Side-chain swaps in a nanobody against a Paracoccus OB-fold protein

The surface this nanobody covers combines strands bearing charged and hydrophobic side chains with a proline-rich loop and acidic loops. It belongs to a ChsH2 C-terminal OB-fold domain-containing protein from Paracoccus. All structures and binding effects here are computed, with none measured by experiment.

Target sequence: MAAPSTASLGPEAEYLQALREGRFCFQRTAAGRAVFPPRLAAPGDGAALEWAQSSGRGRVHAVTEQPQKPPAPSRIIAIVEMEEGFRLLSRIETEVPVRIGQCLRAVIAGESDPPHVFFVPQGEQDEG

Starting nanobody: QVQLQESGGGLVQAGGSLRLSCTTSGFTSGILYLSWFRQAPGEEREFVGRILLKVGITRYADSVKGRFTISRDNAKNTFYLQMNSLKTEDTAVYYCAADKNDDTYDYWGQGTQVTVSS

Numbering runs sequentially along each chain, without an antibody scheme. Every swap is in the binder, and each variant is made from and compared with the baseline, the best design so far.

1. Q: What happens with Ile57 to Leu in CDR2 and Asp103 to Glu in CDR3? A: Predicted binding is about the same, so the baseline stays. Position 57 shifts from target Val120 to Glu93 and Glu95. Glu103 loses target Ala72 but keeps the salt bridge to Arg75. Both swaps conserve side-chain chemistry, which may explain the tolerance.

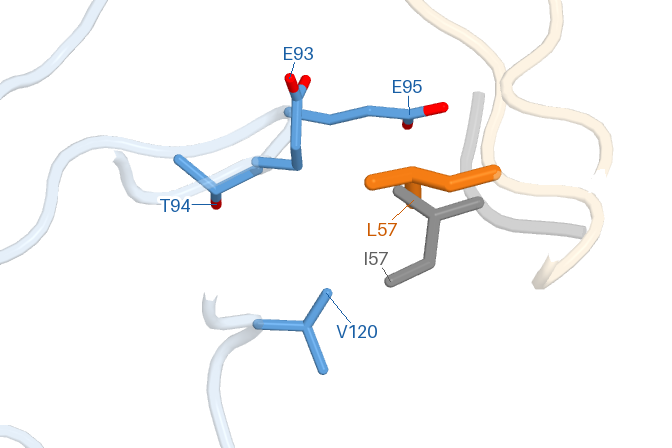
Ile57 to Leu, with the old side chain gray, the new one orange, and target Glu93, Thr94, Glu95 and Val120 blue. Each close-up shows one of several predicted models, with close polar atoms joined by dashes; the discussion ignores those that don't recur across predictions.

2. Q: How does Ile57 to Trp fare? A: Predicted binding is far weaker. The indole keeps target Val120 and also reaches Thr94, Glu95 and Pro121. Touching more need not mean fitting better, and the ring may be too bulky here.

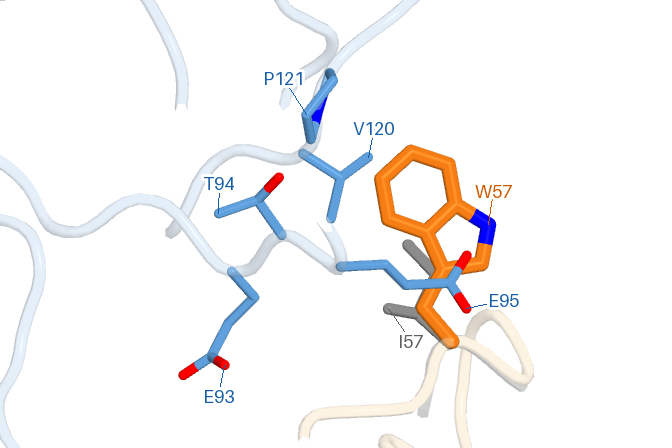
Ile57 to Trp beside target Thr94, Glu95, Val120 and Pro121.

3. Q: What does Asp103 to Glu do alone? A: It leaves predicted binding essentially unchanged. The longer acid rests against target Gln68, Ala72 and Arg75, this time without aspartate's salt bridge, suggesting that the bridge is dispensable.

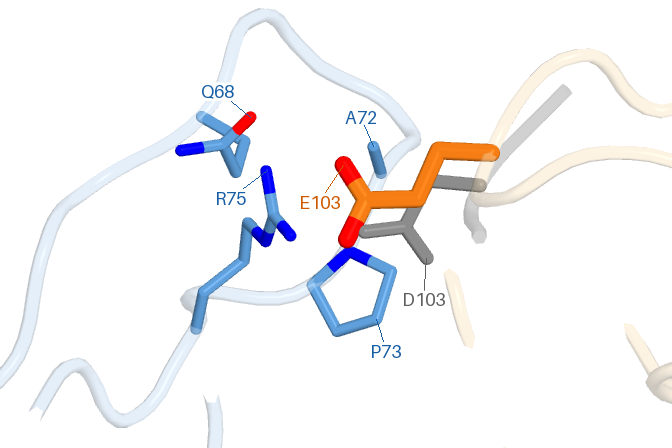
Asp103 to Glu with target Gln68, Ala72 and Arg75.

4. Q: What follows from Arg59 to Glu in CDR2? A: Binding is predicted to be much weaker. Arginine hydrogen-bonds to the backbone of target Ser74. The variant cannot be placed reliably, so its contacts are unknown, but losing a donor and adding negative charge near target Glu93 and Glu95 are plausible causes.

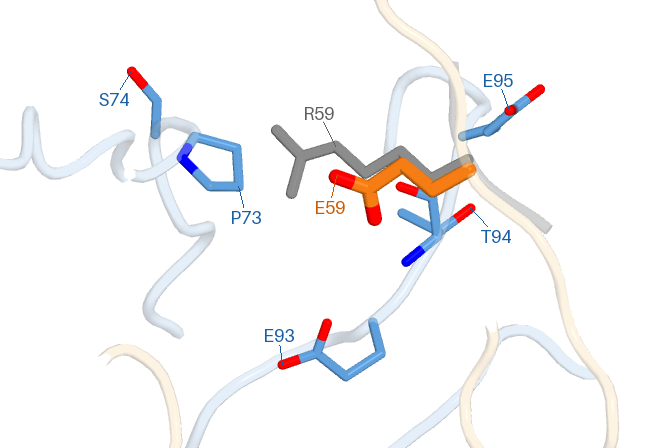
Arg59 to Glu with target Ser74, Glu93 and Glu95.

5. Q: And Gly30 to Ser in CDR1? A: Predicted binding is stronger, and this becomes the baseline. Either residue only grazes target Glu111, and binder Arg45 loses touch with target Pro71, so contacts do not explain the gain. Serine may restrain a loop that glycine leaves flexible.

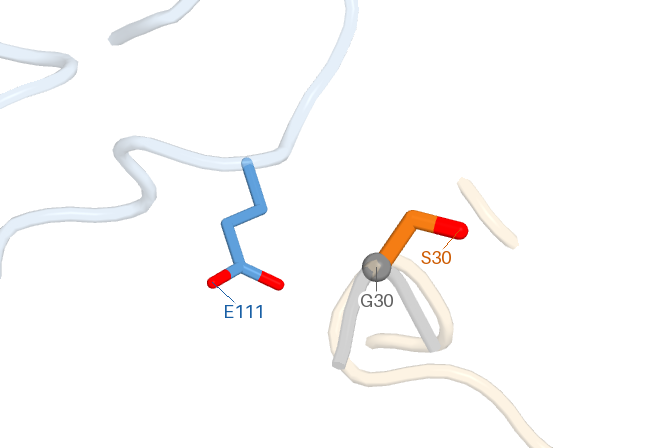
Gly30 to Ser near target Glu111.

6. Q: What comes of pairing Leu32 to Ser in CDR1 with Lys54 to Trp in CDR2? A: The pair gives weaker predicted binding and is dropped. Position 32 loses its faint contact with the target. Position 54 leaves target Val107 for Ala109, Ser112, His116 and Phe118. This variant alone cannot apportion the loss.

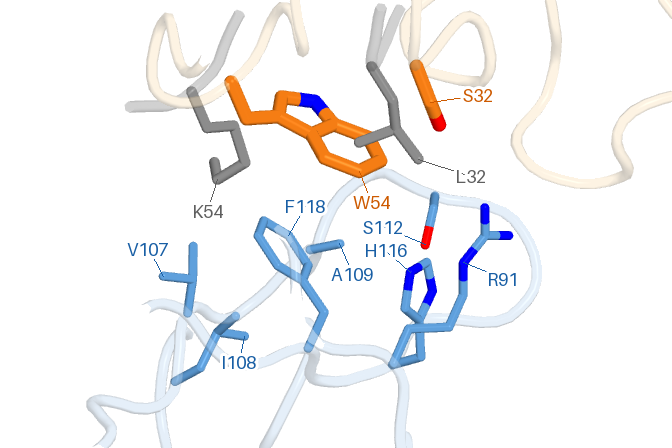
Lys54 to Trp and Leu32 to Ser among target Val107, Ala109, Ser112, His116 and Phe118.

7. Q: How does Lys54 to Trp do by itself? A: Far weaker binding is predicted. Tryptophan again leaves target Val107, now for Ile108, Ala109, Glu111 and Phe118. A flexible, positive chain probably suits this strand and its acidic loop better than a rigid ring. By comparison, Ser32 appears to soften the damage in the previous variant.

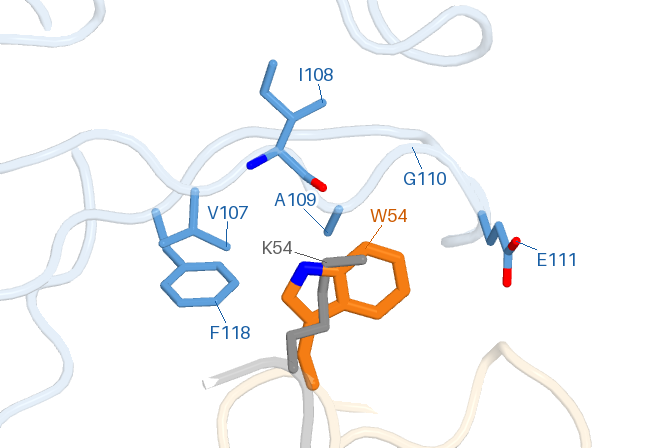
Lys54 to Trp with target Val107, Ile108, Ala109, Glu111 and Phe118.

8. Q: What is the effect of Ser29 to Asp in CDR1? A: Predicted binding holds roughly level. A hydrogen bond to target Glu111 gives way to contact between like charges. That looks unfavorable, so the pairing may simply contribute little.

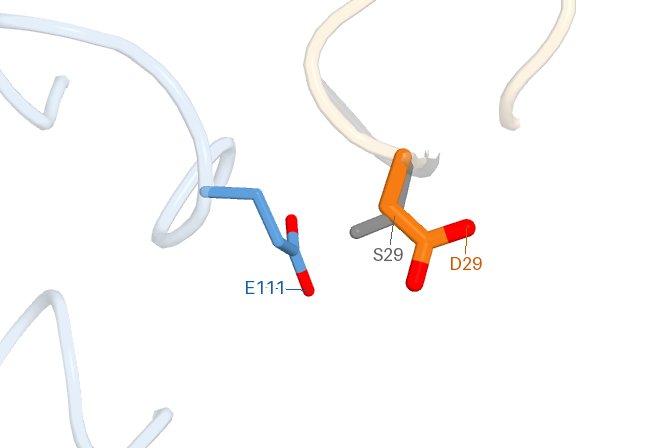
Ser29 to Asp beside target Glu111.

9. Q: What about Tyr105 to Trp in CDR3? A: There is little change in predicted binding. Tyrosine lies against target Ala72, and the larger ring also covers Pro71, without evident benefit.

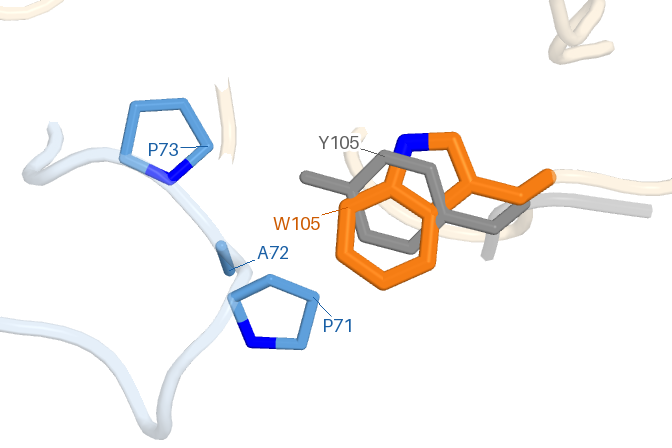
Tyr105 to Trp with target Pro71, Ala72 and Pro73.

10. Q: Where does Leu52 to Asn in CDR2 lead? A: Modelled binding is stronger, and Asn52 joins Ser30 in the baseline. The amide keeps leucine's contacts with target Glu93 and Phe118 and adds a hydrogen bond to Glu93, plausibly a better match for a carboxylate. Nearby, binder Lys54 and Val55 both gain contact with target Phe118, and Val55 also meets target Val120.

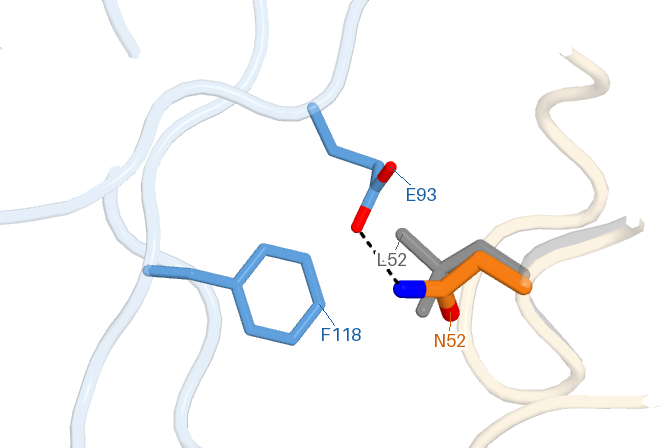
Leu52 to Asn with target Glu93 and Phe118.

11. Q: How does Ser29 to His compare? A: Predicted binding is much the same. In this baseline serine simply rests against target Glu111, and histidine does likewise, again suggesting a permissive position.

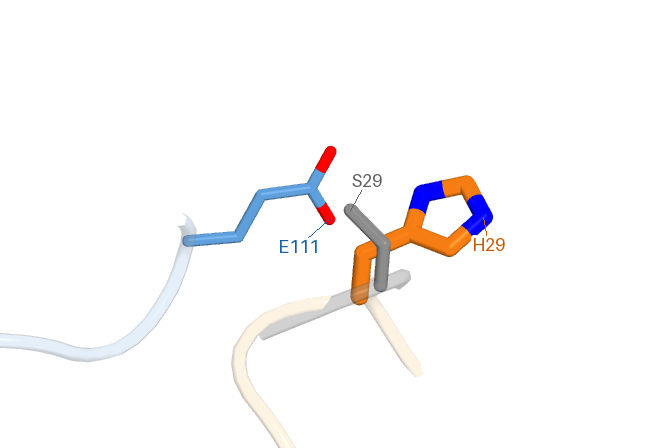
Ser29 to His beside target Glu111.

12. Q: What do Leu32 to Gln and Tyr105 to Phe do together? A: They hardly move predicted binding. Glutamine hydrogen-bonds to target Ser112 and His116, which leucine only brushes, while phenylalanine keeps target Ala72 without a hydroxyl. The new bonds may only repay the cost of displacing water.

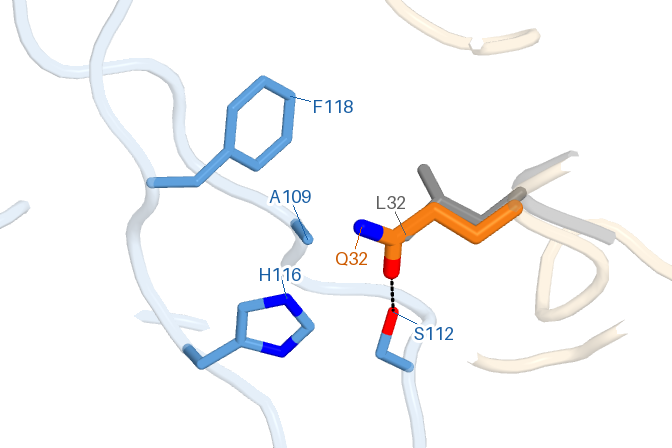
Leu32 to Gln with target Ser112, His116 and Phe118.

13. Q: And Asn52 to Gln? A: Computed binding is comparable, so Asn52 stays. The longer amide still touches target Glu93 and Phe118 but loses the hydrogen bond. Polarity may matter more than that particular bond, or a new salt bridge from binder Asp103 to target Arg91 may compensate.

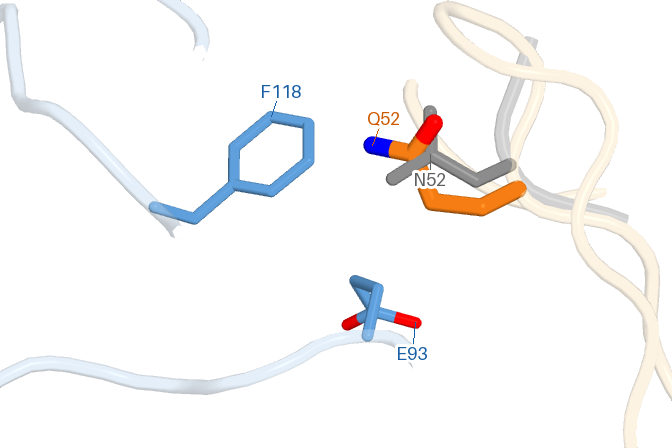
Asn52 to Gln with target Glu93 and Phe118.

14. Q: What happens with Asp103 to Ile? A: Predicted binding stays about even. Isoleucine gives up target Ala72 and the Arg75 salt bridge, merely skimming Gln68 and Arg75. Binder Asp102 gains contact with that arginine and may cover the loss.

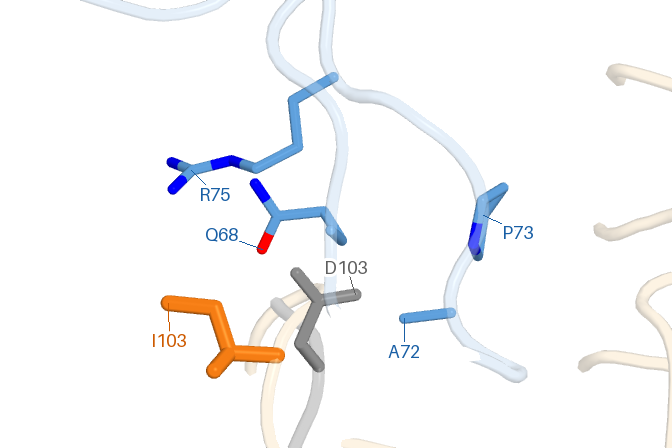
Asp103 to Ile with target Gln68, Ala72 and Arg75.

15. Q: How does Tyr33 to Val in CDR1 fare alongside Ile57 to Leu? A: Stronger binding is predicted, and both swaps enter the baseline. Tyrosine's hydrogen bond to target Glu93 disappears, and valine makes no lasting contact. Position 57 keeps target Glu93 and Val120 while trading Thr94 for Glu95. Removing the ring may let CDR2 settle differently, but neither swap is tested alone, so the credit belongs to the pair.

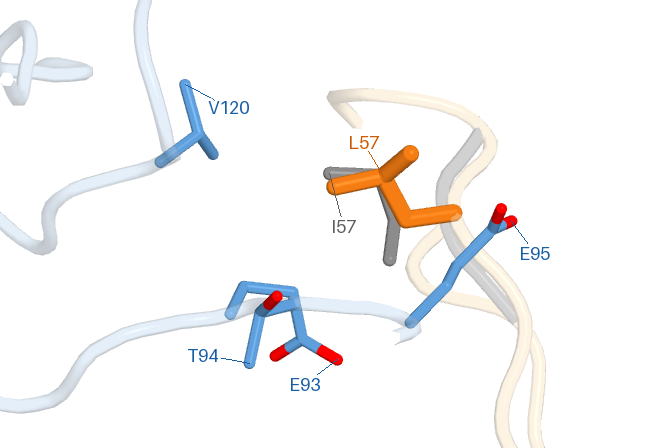
Ile57 to Leu with target Glu93, Thr94, Glu95 and Val120.

16. Q: What results from Leu57 to Pro with Asp103 to Leu? A: Predicted binding becomes far weaker. Proline touches target Thr94 and Glu95 but loses Glu93 and Val120. Leu103 lies against target Gln68, Pro73 and Arg75, without aspartate's bridges to Arg75 and Arg91. Since isoleucine is tolerated at 103 on an earlier baseline, proline's constrained backbone is the likelier cause, though this is not isolated.

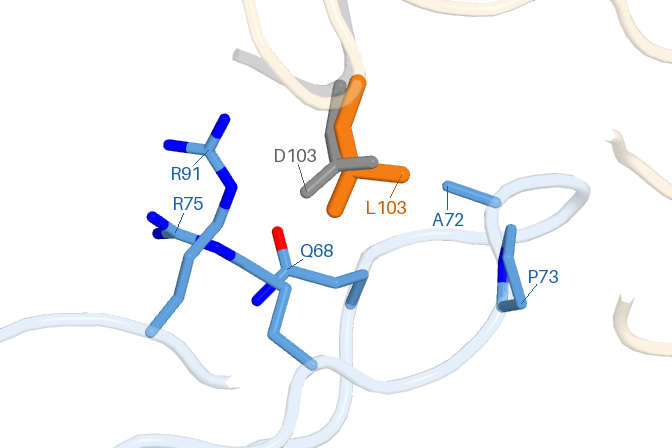
Asp103 to Leu with target Gln68, Pro73, Arg75 and Arg91.

17. Q: What does Ser30 to Tyr do? A: Predicted binding is similar, and Ser30 stays. Serine only grazes target Glu111, Ser112 and Asp113, whereas tyrosine settles against Ser112, a contact that seems to add little.

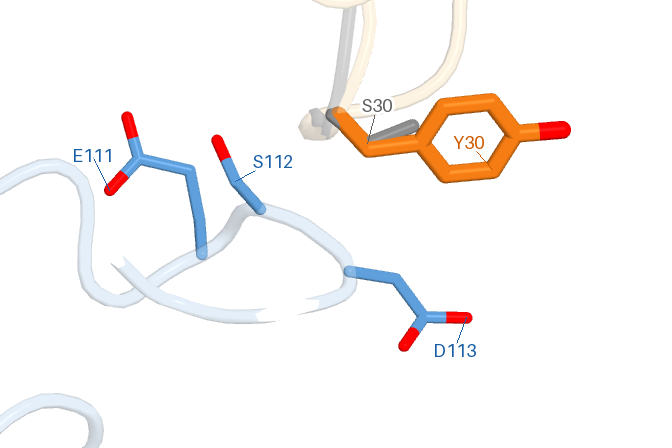
Ser30 to Tyr with target Glu111, Ser112 and Asp113.

The best design overall is variant 15, carrying Gly30 to Ser, Tyr33 to Val, Leu52 to Asn and Ile57 to Leu. Its predicted binding is far stronger than that of the start, and its interface is modelled with confidence.

Final sequence: QVQLQESGGGLVQAGGSLRLSCTTSGFTSSILVLSWFRQAPGEEREFVGRINLKVGLTRYADSVKGRFTISRDNAKNTFYLQMNSLKTEDTAVYYCAADKNDDTYDYWGQGTQVTVSS

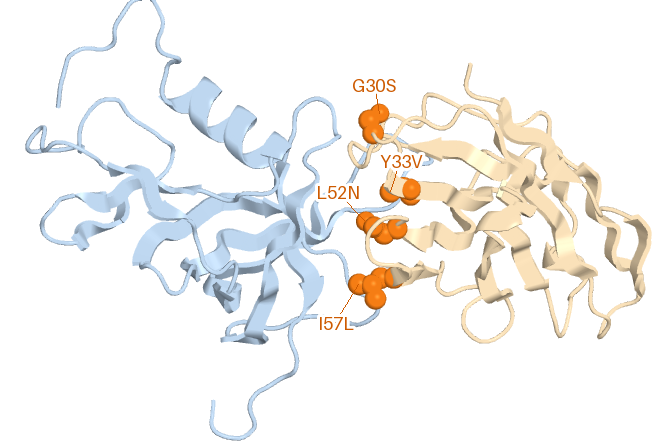
The whole final complex, with the target pale blue, the binder pale orange and the side chains that differ from the start as orange spheres.

What, then, does this target want? The predictions favor a closely fitted CDR2. That means an amide at 52 beside target Glu93, lysine at 54 along target Val107 to Ala109, and leucine or isoleucine at 57 against target Val120. Arginine at 59 supplies a donor for the backbone of target Ser74. In CDR1, they favor serine or tyrosine over glycine at 30, and valine at 33 when paired with Leu57.

Other modelled contacts come from positions never varied. Binder Val55 covers the hydrophobic patch of target Val107, Phe118 and Val120, framework aromatics Phe37, Phe47 and Trp108 meet the target's loop prolines, and the backbone of binder Asp102 bonds to target Arg75. Binder positions 29 and 103 are forgiving, and 105 accepts each aromatic tried. The predictions argue against tryptophan at 54 or 57, glutamate at 59 and probably proline at 57.